The target is the XisI protein from the Terrabacteria group.

Target sequence: MDRLKHHRKIIKEVLTEYHQLNEKSGSTTESALAFGEVHEQYLLLLMGWHKDERIKSVIIHIRLKDEKIWIEEDWTEDGVATDLLHKGIAREEIVLAFHPPHVRQYTEFAFA

Starting minibinder sequence: SREEVLANFFVARQMFNRLAELAETADEEDKKVFEPIRDFFNDLEERVKNASESDPEGLAEARRLLGELMSMIRALKRNILRKQ

Predicted starting complex, target first:
Amino acid sequence: MDRLKHHRKIIKEVLTEYHQLNEKSGSTTESALAFGEVHEQYLLLLMGWHKDERIKSVIIHIRLKDEKIWIEEDWTEDGVATDLLHKGIAREEIVLAFHPPHVRQYTEFAFA
Amino acid sequence: SREEVLANFFVARQMFNRLAELAETADEEDKKVFEPIRDFFNDLEERVKNASESDPEGLAEARRLLGELMSMIRALKRNILRKQ
């Protein structure tokens, strides 16, 4: 199987599962998936209101680059990399891009 | 933007509240680790409350600190759950 197609499939599954959990939660905030496959950008967006406070942000941002999965944004409780590992992605294929490069060397994930 | 920082804070607050519930039944070692996390969360709450679009450096700092808070919350939660 093409590794890129496999990674893409897994990324979509993980983000879809987070979206479905939010929609089932009865939350007053809404989530939406945005899959831009032309540039390999995969987003989970959160928008809405909590009382008088505007909620609008990218909760998960994953991109495919240089044959690896780059996690650019991750506001999930347990870390989205955990979900990727559970679905069979090797830790060497994941970059925690929300860390500056000098911190990445202390993780079990790829530097780049 | 202030809207992004508020969204990030809303998520962090929910995670912090869940951590606080776990800490109530955690051992004394983990309860001691929780105290500075609570203090950090409280400081961040005030910082986010006072953040303004006219202070982009303050917004960026708040966002950075929220990321640090998330890392601390995840680490302690993992330790507490591992002992259960």

Every structure and every effect described here is a computed prediction, and none has been checked by experiment.

Round 1 tries E4F on helix 1 of the binder, and the prediction is essentially unchanged. E4 only grazes target K56 and S57, while F4 rests against both of these strand residues. The added contact brings no clear benefit, so the starting design remains the incumbent.

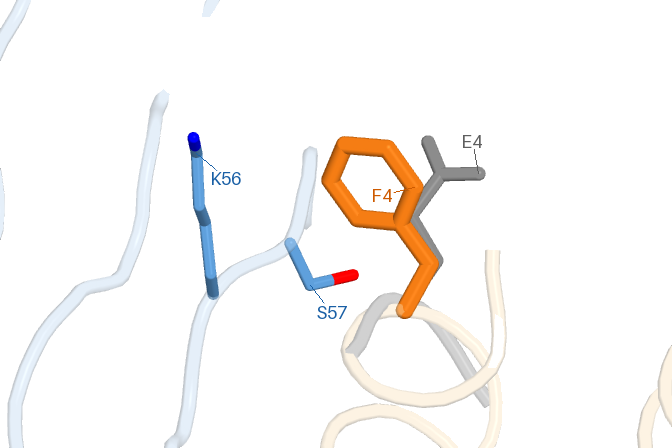
E4F beside target K56 and S57, with the old side chain in gray, the new one in orange and the target residues in blue. In every panel, a dashed line is a polar contact in that particular model; some don't hold up in repeat predictions, and the text doesn't count them.

Round 2, R74L on helix 3, gives a large predicted loss. Binder R74 forms a salt bridge with target D74, hydrogen-bonds to the target backbone at D74, T76 and E77, and lies against E77. Leucine can make none of the polar interactions, which probably explains the loss, although the variant cannot be placed reliably on the target and its contacts are unknown. R74 stays.

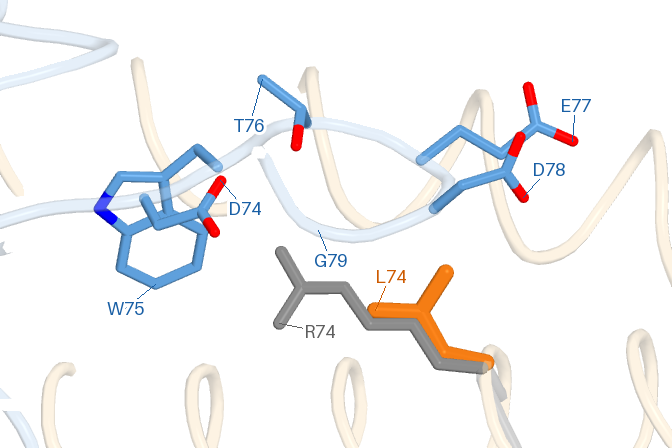
R74L, with the variant laid onto the earlier design's pose, near target residues D74 to G79.

In round 3, M15A on helix 1 brings a large predicted gain. Both methionine and alanine touch target E77. Elsewhere, binder R74 gives up its hydrogen bond to the E77 backbone and comes to rest against target G79. The smaller side chain may let this target loop settle more comfortably against the binder. The M15A variant becomes the incumbent.

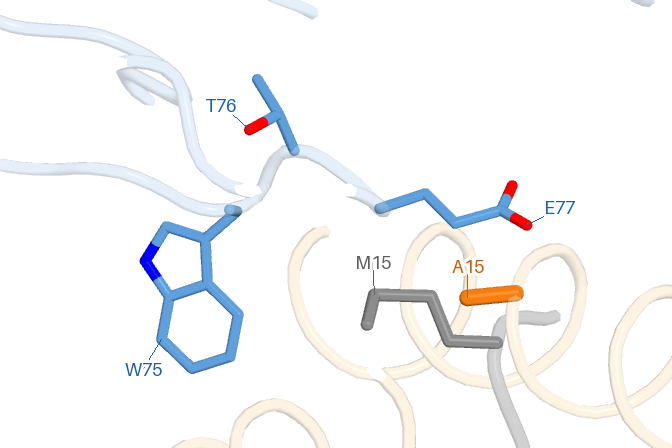
M15A beside target W75, T76 and E77.

Round 4 tests L6F on helix 1 and comes out about level with the incumbent. L6 contacts target E53, and the larger ring also reaches H50 and I55. Binder N8 gains a hydrogen bond to target S57, while binder F10 touches target H50 and binder R13 hydrogen-bonds to it. The contacts do not explain why these additions yield no advantage. L6 is kept.

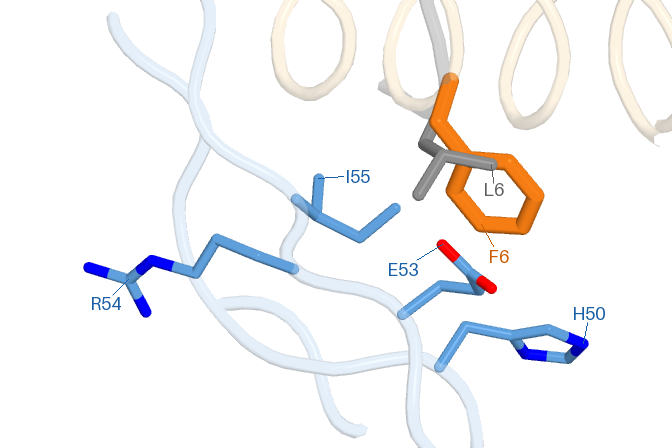
L6F among target H50, E53, R54 and I55.

Round 5 makes V11L on helix 1, for a predicted gain. V11 sits against target W75, whereas L11 reaches target L46 and I59. Binder A7 loses contact with target I55, and binder F10 with target T29. Matching leucine to two aliphatic side chains plausibly buries enough nonpolar surface to outweigh this. V11L is carried forward with M15A.

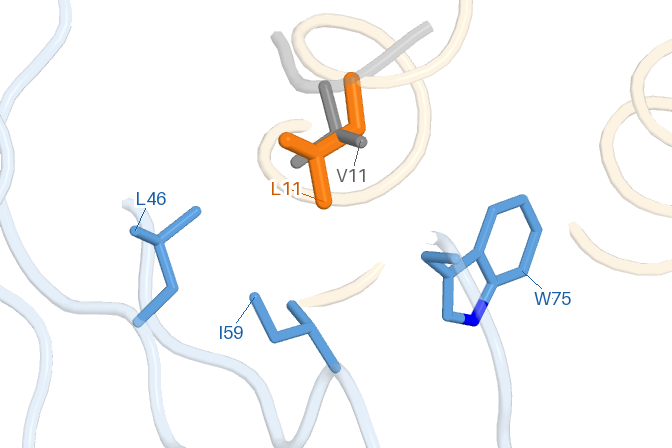
V11L with target L46, I59 and W75.

In round 6, R2L on helix 1 produces a predicted loss. The salt bridge from binder R2 to target E53 disappears, and leucine finds no lasting partner. New contacts form from binder A7 to target S57 and from binder F10 to target T29, along with a hydrogen bond from binder R13 to target H50. They apparently do not make up for the charge pair, and the incumbent holds.

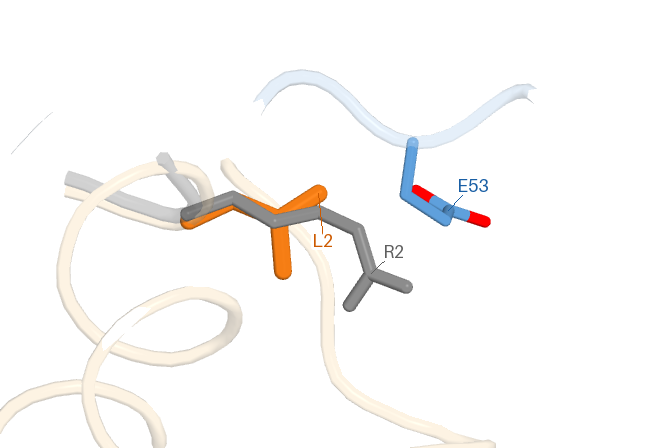
R2L near target E53.

Round 7 combines L6R/R63F, and the predicted loss is large. On helix 1, R6 turns a packing contact with target E53 into a salt bridge, while binder R2 loses its own bridge to that residue. On helix 3, F63 leans on target W75 in place of the salt bridge that R63 makes with target E73. Binder A7 regains target I55 and binder N8 hydrogen-bonds to target S57, but binder L11 leaves target I59. Leaving E73 unpaired while merely swapping partners at E53 could be the cost, though the two mutations are not separated here. Neither is kept.

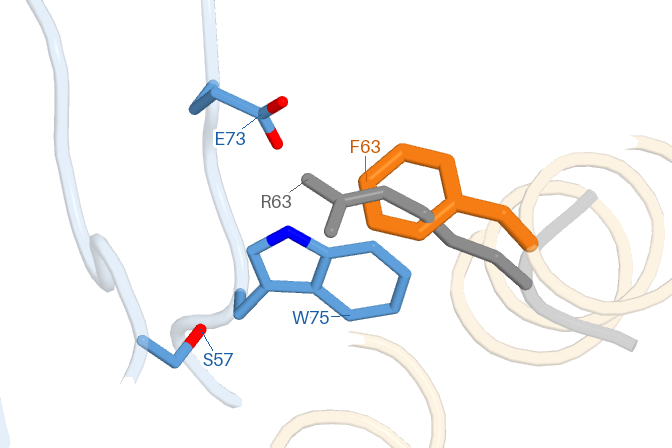
R63F with target S57, E73 and W75.

Round 8 introduces R78H on helix 3 and shows a predicted loss. R78 makes only glancing contact with target D78, and H78 has no consistent contact. The loss comes despite a new hydrogen bond from binder N8 to target S57 and contact between binder L11 and target W75. The contacts explain little, but a mostly neutral histidine may forfeit longer-range attraction to the acidic loop. R78 remains.

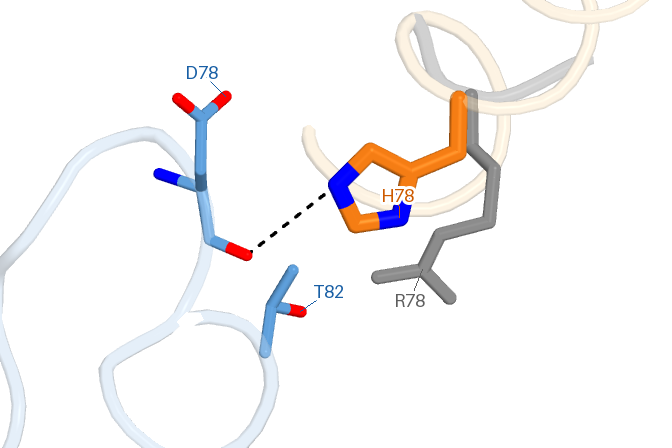
R78H near target D78 and T82.

Round 9 pairs A12V/R63K and yields a predicted gain. On helix 1, A12 has no stable target contact, while V12 reaches target W75. On helix 3, K63 preserves the salt bridge to target E73 and also lies against W75. Binder N8 gains a hydrogen bond to target S57, although binder E4 now sits near the like charge of E73. Enclosing the tryptophan more fully while keeping the charge pair is a reasonable explanation, but neither mutation can be credited alone. Both enter the incumbent.

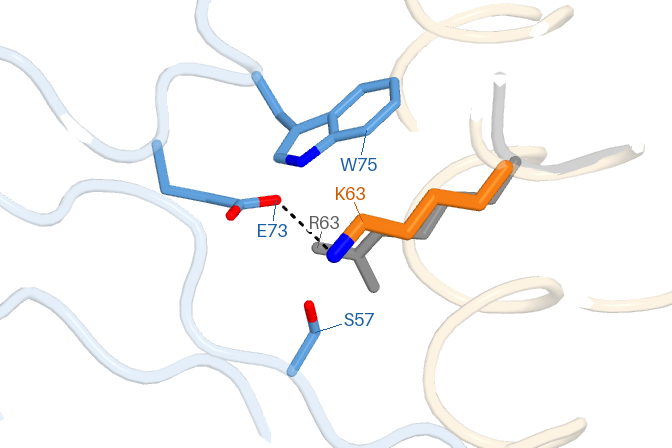
R63K with target S57, E73 and W75.

In round 10, D43Y makes no appreciable difference to the prediction. The position lies on binder helix 2, and neither aspartate nor tyrosine engages the target there in any sustained way. The mutation is dropped.

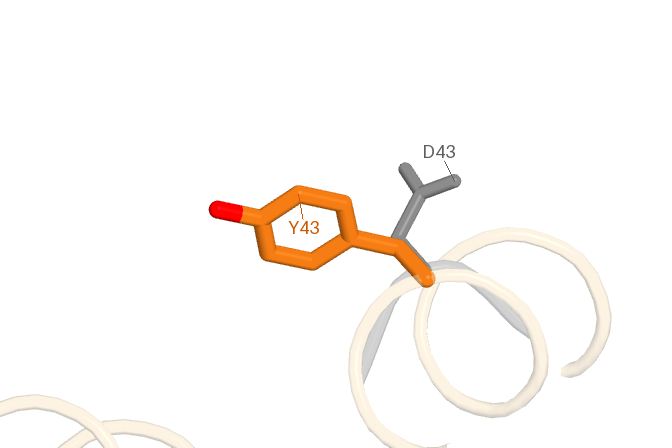
D43Y, with no target residue close enough to be drawn.

Round 11, F10M on helix 1, is roughly a tie. Phenylalanine and methionine both lie against target H50 and I55, which suggests that a sizable nonpolar side chain suffices here, with or without a ring. The incumbent keeps F10.

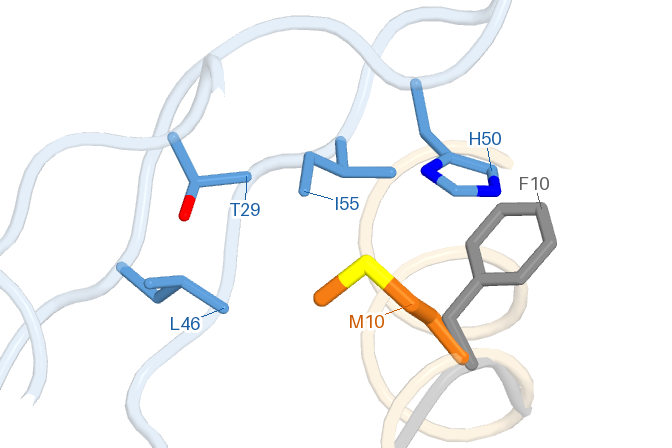
F10M among target T29, L46, H50 and I55.

With M70V on helix 3, round 12 shows neither a clear predicted gain nor a loss. The shorter, branched valine maintains methionine's contact with target W75, so this position seems to tolerate different hydrophobic shapes. M70 stays.

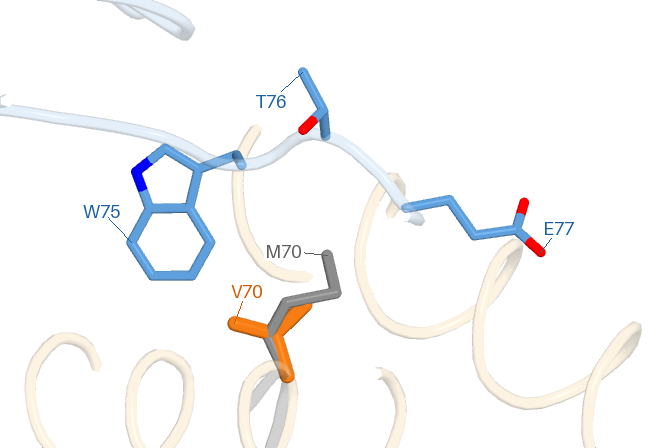
M70V beside target W75, T76 and E77.

Round 13 applies A15K/G67L and incurs a large predicted loss. On helix 1, K15 touches target E77 as alanine does, forming no salt bridge despite its charge. On helix 3, L67 presses on target W75, which glycine only skims. Binder M70 shifts from W75 to E77, binder L11 shifts from target I59 to W75, and the backbone hydrogen bond between binder E3 and target K56 breaks. Added bulk may be pushing the helices out of position, though the share of each mutation is unknown. Both are discarded.

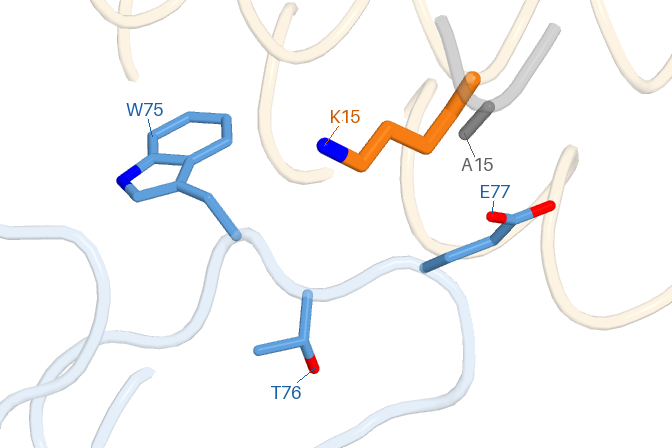
A15K beside target W75, T76 and E77.

For N8Q/K77R in round 14, the result is a predicted loss. Q8 on helix 1 retains the hydrogen bond to target S57 and the contact with target W75. R77 on helix 3 retains the salt bridges to target E77 and D78 and adds packing against E77. These contacts do not account for the loss or show which mutation causes it. The incumbent is unchanged.

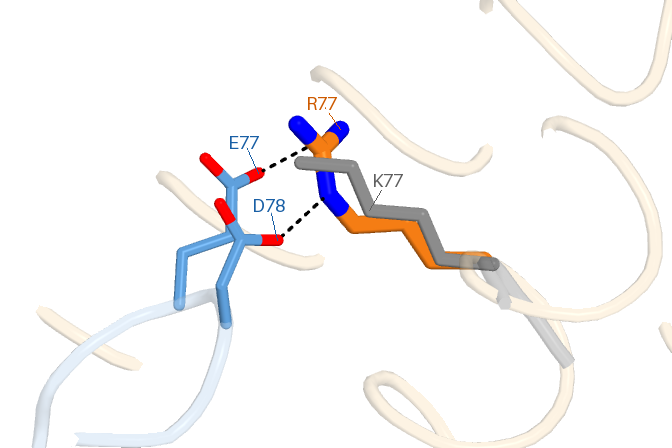
K77R with target E77 and D78.

Round 15 shortens a helix 1 side chain with E3D, at a predicted loss. D3 still rests against target R54, but the hydrogen bond between the backbones of binder E3 and target K56 is gone. Since the charge is the same, the likely cause is a change in how the start of the helix sits against the target strand. E3 is retained.

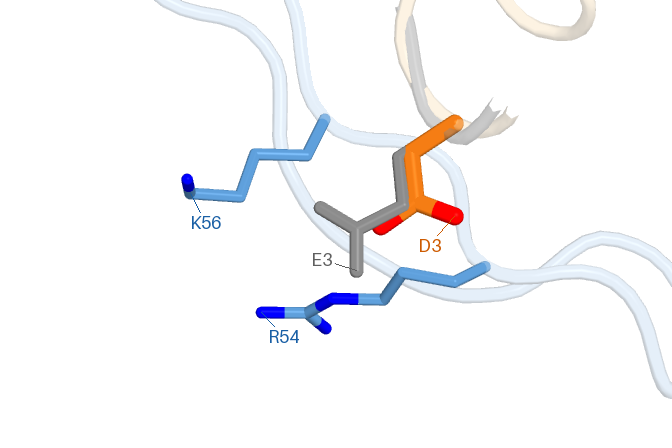
E3D near target R54 and K56.

In round 16, R74K on helix 3 leads to a large predicted loss. In the incumbent, R74 forms a salt bridge with target D74, hydrogen-bonds to the target backbone at D74 and T76, and lies against D78 and G79. Lysine keeps only the D78 contact, while binder L11 picks up target W75. Together with R74L, this suggests that the site depends on arginine's reach and its broad hydrogen-bonding guanidinium group, and that positive charge alone is insufficient. R74 stays.

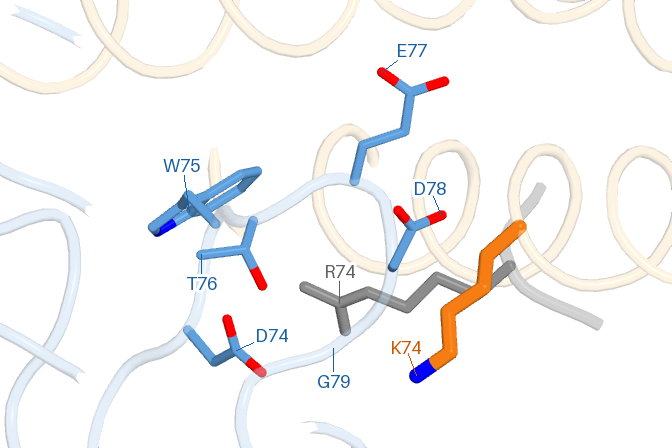
R74K near target residues D74 to G79.

The best design overall carries V11L/A12V/M15A/R63K. It shows a large predicted gain over the start, and its interface is modelled with confidence.

Final sequence: SREEVLANFFLVRQAFNRLAELAETADEEDKKVFEPIRDFFNDLEERVKNASESDPEGLAEAKRLLGELMSMIRALKRNILRKQ

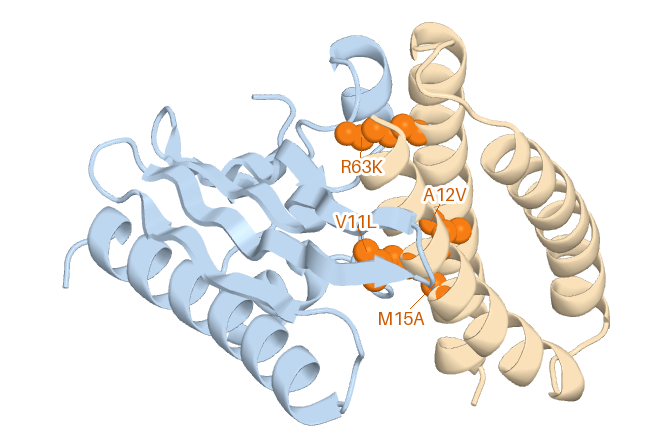
The whole final complex, with the target in pale blue, the binder in pale orange and the side chains that differ from the start as orange spheres.

The predictions favor a binder that uses helices 1 and 3 to cover the target's nonpolar side chains and pair with the acidic residues around them. Arginine at binder position 74 is the clearest requirement, holding target D74 and the adjoining loop. The other favored charge pairs are binder R2 with target E53, binder K63 with target E73, binder R18 with target E77, and binder K77 with target E77 and D78, although only the first is tested in isolation. Binder R78 is preferred to histidine despite its slight contact.

For packing, the predictions favor leucine at binder position 11, reaching target L46 and I59, and a small alanine at position 15 beside target E77. Binder N8, V12, K63, L66 and M70 surround target W75, while binder E3 and N8 hydrogen-bond to the target strand at K56 and S57. Binder positions 6, 10 and 70 accept the other hydrophobic residues tried, and aromatic rings at 4, 6 or 43 add no clear benefit. The changes to avoid are replacing R74, removing positive charges that face the target's acids, shortening E3, and adding bulk at position 15. The combinations L6R/R63F, A15K/G67L and N8Q/K77R are also disfavored.